Side-chain changes in a minibinder against a CopG family protein

The target was a ribbon-helix-helix protein of the CopG family from Brevundimonas sp. SPF441.

Target sequence: MSDKTHANVAARLPQSVIAGLKAEREALGLRSVSAVVERRLQRCVANGFAAGISRQPLSGSRVDLAFKRHFVDALKEIAKDQQADLGSLIYSATADLRAPSRLEGVSTRSHLSADLSGARAA

Starting binder sequence: SLKKKLLRFYRRYSRIFAKFEKEEEDEEIKKQIKRNKKGFEILLLSLADAIEEGDEKEFLLKLEDAEKILDQQFKSFLERKRERKKEKQ

The predicted pose of the binder on its target:
């Protein structure tokens, strides 16, 4: 019997993404992979998926995730409004292809110590 | 307390969203603000969930992320507004 406060959703994710999520869970000390994915979804939701939505790969492995029902409902509304499916929202938030939480942008100038920093060019 | 931090976050950004919704005239930008406001509402529920679950680490991480993104969004909106004012002059 499923928990009435939570709903399950599925996405197809490449194995490298799944491995990365497990590593991120451990590094951040979060309680579950679902919590890692939720955090990433929130970054995308906060700016309305401004980086866009990539279609989840058909060759990806099925991953079942559990979120609060109200969060799943909100994601379903976003998916409907943007003519996408829920799995593709999850994929877009976890593949780090065009995640809005990236502060990518301009190349850093070479004479600055920014070349030694974690700054990333898109 | 975490509840006080959440209340402060809610009050601050609700007021800012209301101002931008009222003042913006460009229809396409209005749609963007409405999308961002829906995102803000979803973030509020998620932060409240972290409090209910007693996960202070998750709450603080989510709050920091949300504030950075929202501040960047409004900084961008303000910059565009200043550019539109210069063009009208």
């Amino acid at each position: 019997m499923s928990d009435k406060t939570h709903a399950n959703v599925a996405a197809r994710l490449p194995q490298s993404v799944i491995a990365g999520l497990k590593a991120e869970r451990e590094a951040l000390g979060l309680r579950s992979v679902s919590a890692v994915v939720e955090r990433r979804l929130q970054r995308c939701v906060a700016n309305g998926f401004a980086a866009g939505i990539s279609r989840q790969p058909l060759s990806g492995s099925r991953v079942d995730l559990a979120f609060k029902r109200h969060f799943v409902d909100a994601l379903k509304e976003i998916a409907k409004d943007q003519q996408a499916d829920l799995g593709s929202l999850i994929y877009s938030a976890t593949a780090d292809l065009r995640a809005p939480s990236r502060l990518e942008g301009v190349s850093t100038r070479s004479h600055l110590s920014a070349d030694l920093s974690g700054a990333r060019a898109a | 307390s975490l509840k006080k931090k959440l209340l402060r976050f809610y009050r601050r950004y609700s007021r800012i969203f209301a101002k931008f919704e009222k003042e913006e005239e460009d229809e396409e930008i209005k749609k963007q603000i409405k999308r961002n406001k829906k995102g803000f509402e979803i973030l509020l529920l998620s932060l409240a969930d972290a409090i209910e679950e007693g996960d202070e680490k998750e709450f603080l991480l989510k709050l920091e992320d949300a504030e950075k993104i929202l501040d960047q969004q409004f900084k961008s909106f303000l910059e565009r507004k200043r550019e539109r004012k210069k063009e009208k002059q």

All structures and binding effects described here were computed, and none were measured.

In the first trial, with Ile42Ala and Leu43Val introduced into the binder's second helix, predicted affinity fell sharply. Ile42 had rested against the target's Val45, Phe71 and Ala74, and Leu43 against its Gln42. The variant could not be placed reliably on the target, perhaps because the shorter side chains no longer covered this largely nonpolar patch. The starting design remained the current lead.

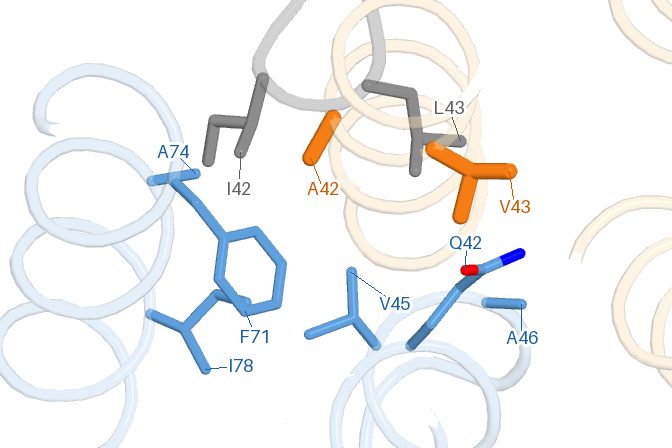
Ile42Ala and Leu43Val, with old side chains in gray, new ones in orange, and target residues including Gln42, Val45, Phe71 and Ala74 in blue. Only one of the repeated predictions is pictured each time, with dashes for its possible hydrogen bonds; the discussion ignores those that don't recur across predictions.

Gly39Phe with Gln73Thr greatly weakened predicted binding. Gly39, in the second helix, had only grazed target Val45 and Ala46, while Gln73, in the third, had hydrogen-bonded to the backbone of that alanine. No dependable complex emerged, so crowding by the new ring and the shorter reach of threonine were only possible explanations.

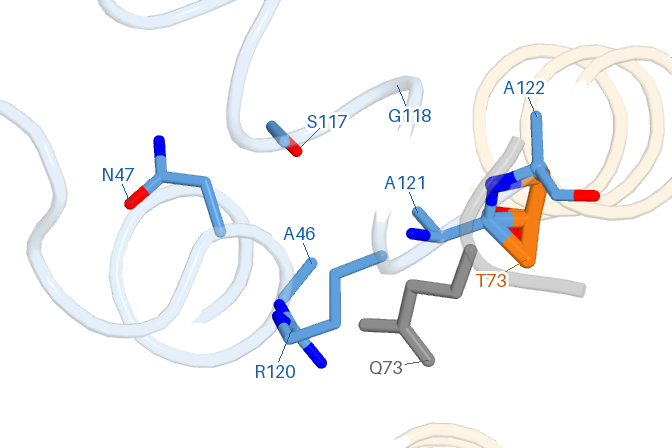
Gln73Thr near target Ala46, Asn47 and Arg120.

In silico, the affinity of the variant carrying Gly39Ala and Glu58Asp declined relative to the current lead. Ala39 now touched target Val45. In the third helix, Glu58 had formed a salt bridge with target Arg31 while lying near the like-charged Glu38, whereas Asp58 lay against target Leu30. Binder Asn36 also left target Asn47, and the losses apparently outweighed new packing elsewhere.

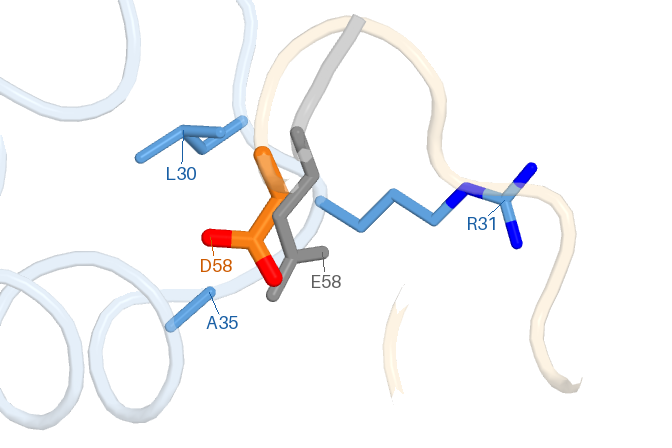
Glu58Asp with target Leu30, Arg31 and Ala35.

The next pair, Asp49Glu and Asp65Trp, was predicted to be affinity-reducing. Glu49, in the second helix, kept the hydrogen bond to target His70 and added a salt bridge to target Lys68. Trp65, in the third, lay against the target's Gln42, Arg43 and Leu103 but gave up the aspartate's salt bridges to Arg39 and Arg43, and the binder shifted. An acid probably suited these target arginines better than a bulky ring did.

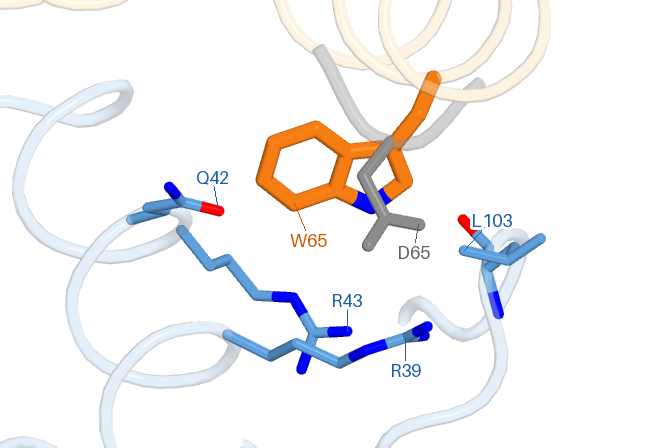
Asp65Trp among target Arg39, Gln42, Arg43 and Leu103.

As a result of Gly39Tyr and Glu53Gly, computed affinity decreased steeply. Tyrosine put a large ring where glycine had skimmed target Val45 and Ala46. Glycine at binder position 53 removed the carboxylate that had paired with target Arg31, and may have loosened the end of the helix. Without a trustworthy bound structure, the cause stayed uncertain.

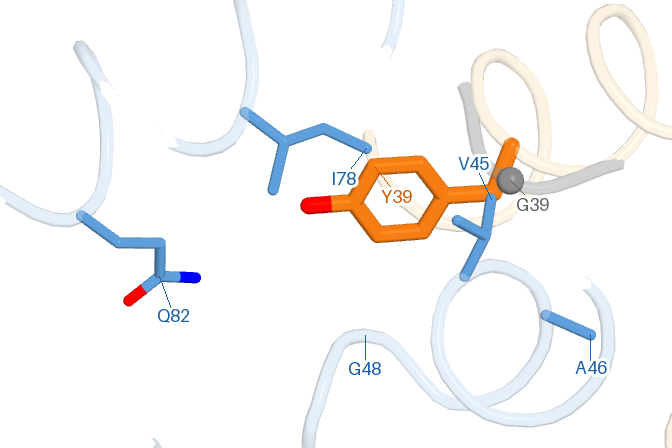
Gly39Tyr near target Val45, Ala46, Gly48 and Ile78.

With Gly39Ala and Ile69Ala introduced, modelled affinity fell. Ala39 settled against target Val45 and Ala46. In the third helix, Ile69 had leaned on target Arg43, but Ala69 only brushed target Ala46. The binder also lost the contact of Asn36 with target Asn47, as in the earlier Gly39Ala variant, suggesting that even a methyl group at position 39 disturbed the neighboring turn.

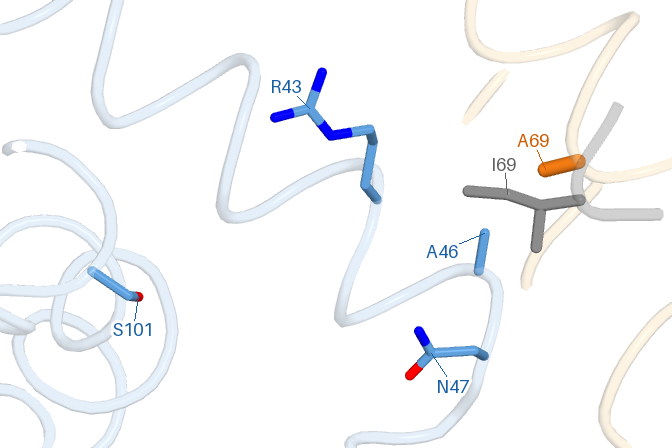
Ile69Ala beside target Arg43, Ala46 and Asn47.

Asp49Ile with Lys62Ala strengthened predicted binding. Asp49 had hydrogen-bonded to target His70 and touched target Lys68, but sat close to the target's acidic Glu38. Ile49 rested on His70 without that repulsion. Ala62, in the third helix, gave up the lysine's salt bridge to Glu38 and its contact with target Gln42. The binder resettled, bringing its Ser46 into a hydrogen bond with His70 and its Ile42 against target Ile78. Replacing a repelled charge with nonpolar packing plausibly helped, although neither change was tested alone. This variant became the current lead.

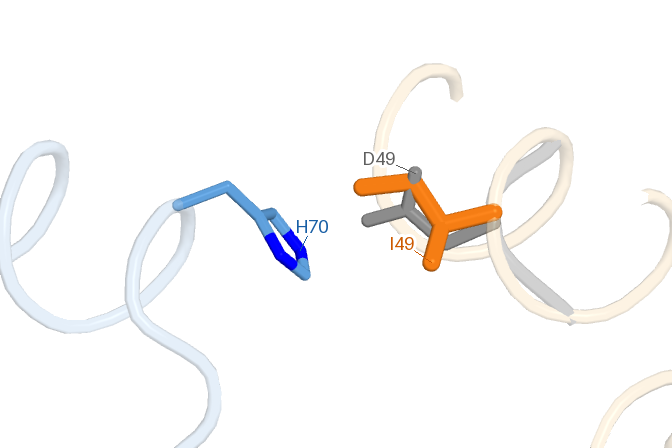
Asp49Ile beside target His70, with the old binder laid onto the new pose.

In silico, affinity declined markedly relative to the new lead with Ser46Leu and Lys75Leu. Leu46 traded the serine's hydrogen bond to target His70 for packing against target Gln42 and Phe71. The binder moved, and its Asp65 lost the salt bridge to target Arg39. Binder position 75 had no lasting contact in either form, making bulk at position 46 the likelier cause.

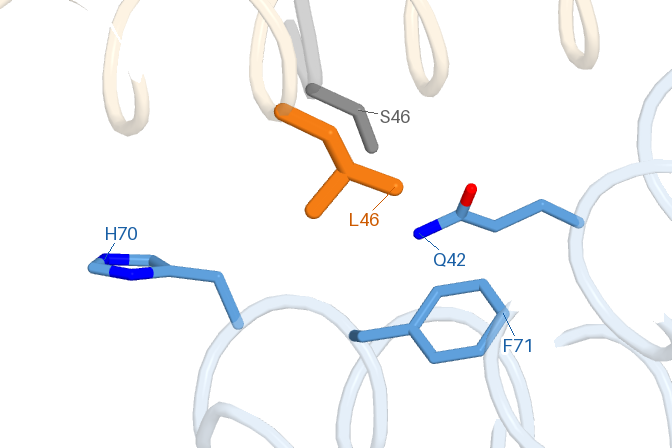
Ser46Leu with target Gln42, His70 and Phe71.

The combination of Ile49Gln and Asp71Asn was predicted to be strongly affinity-reducing. Gln49 hydrogen-bonded to target His70 and touched target Lys68, but the binder shifted and its Ile42 left target Ile78. Binder position 71 made no consistent contact before or after. The result suggested that nonpolar packing on His70 was worth more at position 49 than a hydrogen bond.

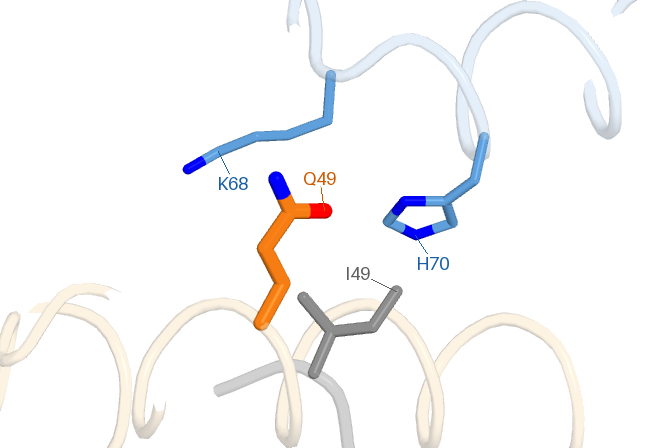
Ile49Gln near target Lys68 and His70.

As a result of Lys38Arg and Glu58Met, predicted affinity increased. In the second helix, Lys38 had paired with target Glu77 and Asp81, whereas Arg38 paired with Glu77 only. Glu58 had no stable partner in the current lead, but Met58 lay against target Leu30. As the binder moved, its Lys57 also reached Leu30 and hydrogen-bonded to the backbone of target Leu28 and Gly29. Methionine may have suited this loop leucine better than a charge did, though the credit could not be divided. Both changes were carried forward.

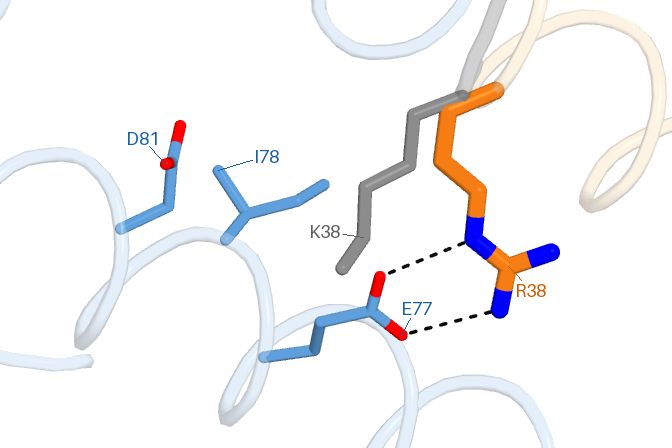
Lys38Arg with target Glu77, Ile78 and Asp81.

With Gly39Asn and Ser46Gly introduced, computed affinity fell far below that of the current lead. Asn39 pressed against target Val45 and Ala46 and hydrogen-bonded to the valine's backbone, while Gly46 bonded to target His70 through its own backbone. Binder Lys57 lost its hold on target Gly29 and Leu30. These contacts did not readily explain so large a drop, although a new glycine in mid-helix can be destabilizing.

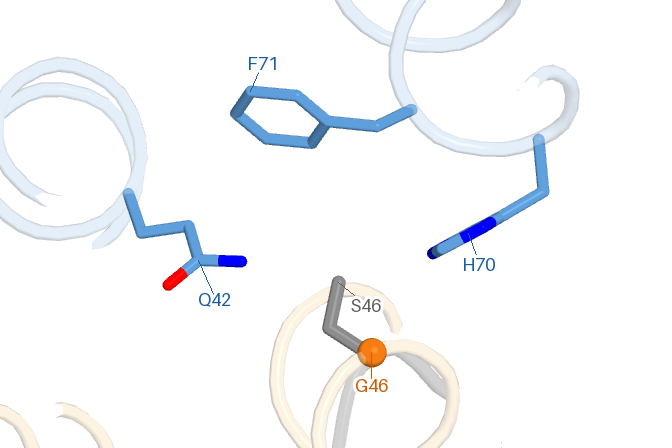
Ser46Gly beside target Gln42, His70 and Phe71.

Asn36Arg with Asp65Phe severely weakened modelled binding. Asn36 had lain against target Asn47, and Asp65 had bridged target Arg39 and Arg43. No reliable bound arrangement was found. As with tryptophan earlier, an aromatic ring at position 65 could not balance the arginines' charge, but the long side chain at position 36 may also have interfered.

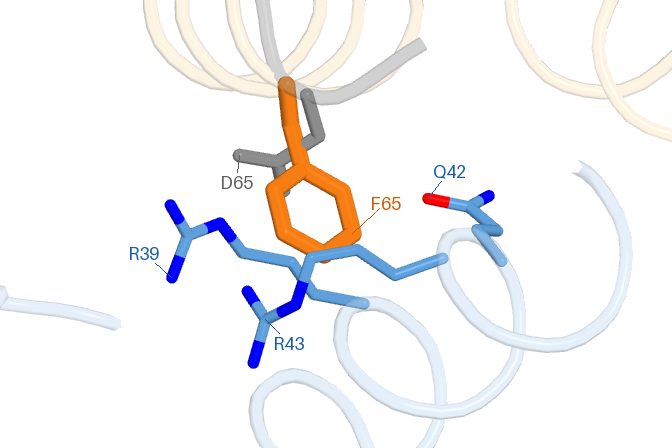
Asp65Phe near target Arg39, Gln42 and Arg43, with the variant laid onto the earlier design's pose.

In silico, the affinity of the variant with Leu45Arg and Leu70Tyr improved greatly over the current lead. Arg45, in the second helix, lay against target His70 as the leucine had. In the third helix, Tyr70 made firm contact with target Ala46, which Leu70 had scarcely reached. Binder Arg38 gained a salt bridge to target Asp81, and binder Gln73 regained its hydrogen bond to the Ala46 backbone. The ring's longer reach offered one explanation, but either change could have contributed. The variant became the current lead.

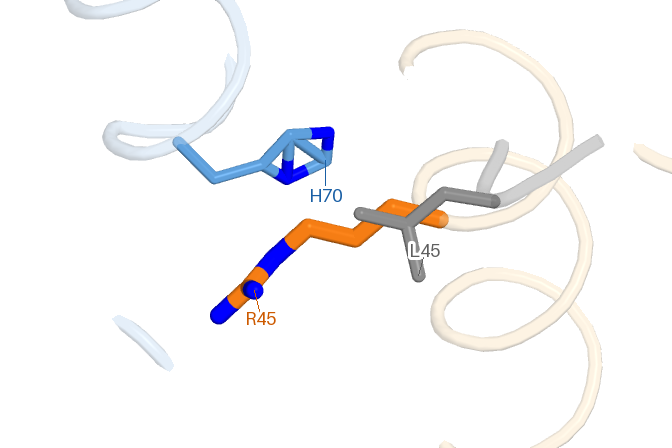
Leu45Arg beside target His70.

Together, Ile42His and Arg45His were predicted to be roughly affinity-neutral, and the current lead was kept. His45 still touched target His70. His42 retained target Ala74 but lost the isoleucine's contacts with target Val45 and Phe71. The contacts did not show why this loss was tolerated.

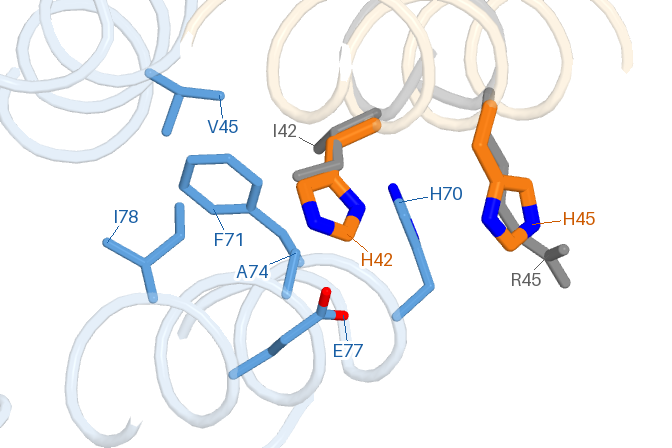
Ile42His and Arg45His with target Val45, His70, Phe71 and Ala74.

After Glu52Leu and Glu53Asp, expected affinity held about level. Binder position 52, late in the second helix, had no persistent contact with either side chain. Asp53 preserved the salt bridge that Glu53 by then made with target Lys68, so the length of this acid seemed to matter little. Neither change was adopted.

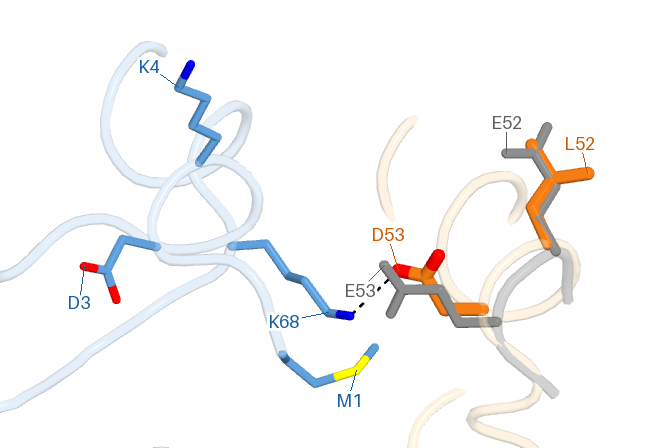
Glu53Asp and Glu52Leu near target Met1, Asp3, Lys4 and Lys68.

With Glu53Asp and Tyr70Gly introduced, predicted affinity fell. Asp53 again paired with target Lys68, but Gly70 lost the tyrosine's packing on target Ala46. Binder Gln32 and Asn36 also lost their hydrogen bonds to the backbone of target Gly48. Because Glu53Asp had been tolerated in the preceding trial, Tyr70Gly was the probable cause, through lost packing or a more flexible helix.

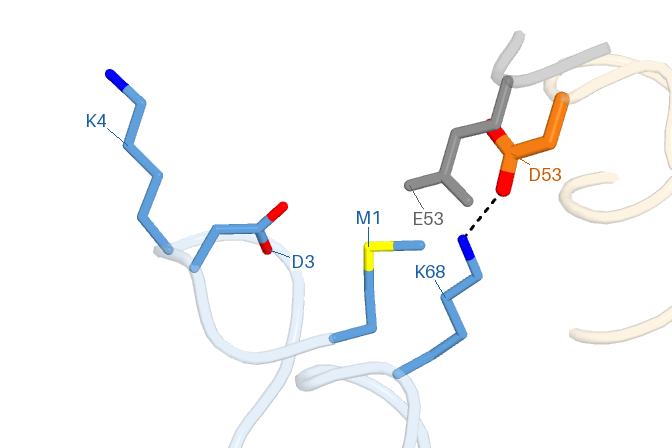
Glu53Asp with target Met1, Asp3, Lys4 and Lys68.

The best design overall carried Lys38Arg, Leu45Arg, Asp49Ile, Glu58Met, Lys62Ala and Leu70Tyr. Its interface was modelled with confidence, and its predicted binding was far better than that of the starting design.

Final binder sequence: SLKKKLLRFYRRYSRIFAKFEKEEEDEEIKKQIKRNKRGFEILLRSLAIAIEEGDEKMFLLALEDAEKIYDQQFKSFLERKRERKKEKQ

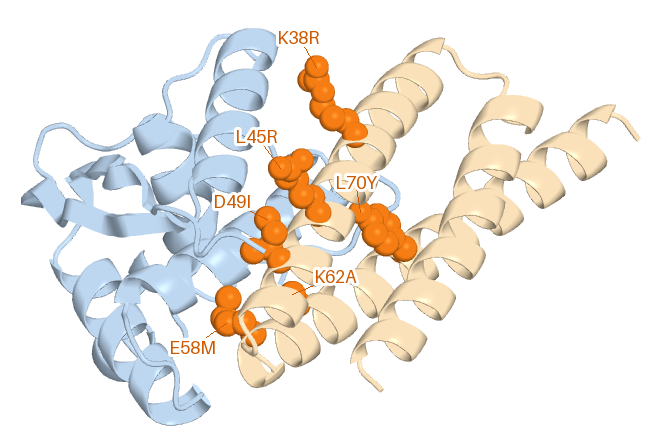
The whole final complex, with the target in pale blue, the binder in pale orange, and side chains that differ from the start as orange spheres.

The predictions favored an interface carried by the binder's second and third helices. On the second, Ile42 and Leu43 covered the patch around target Val45, Ala46 and Phe71, although histidine was tolerated at position 42 alongside Arg45His. Target His70 was best served by nonpolar Ile49, the small hydrogen-bonding Ser46, and arginine or histidine at position 45. On the third helix, the favored design placed nonpolar Met58 against target Leu30, and bulky Ile69 and Tyr70 against target Ala46. Complementary charges surrounded this packing: binder Asp65 met target Arg39 and Arg43, an acid at binder position 53 met target Lys68, and binder Arg38 met target Asp81.

The predictions also favored keeping glycine at binder position 39, since every variant that replaced it fared worse. They argued against shrinking the binder's side chains at 42 and 43 together, at 69 or at 70, and against leucine or glycine at 46, a polar residue at 49, or an aromatic ring at 65. Because changes were always made in pairs, each of these preferences remained an inference.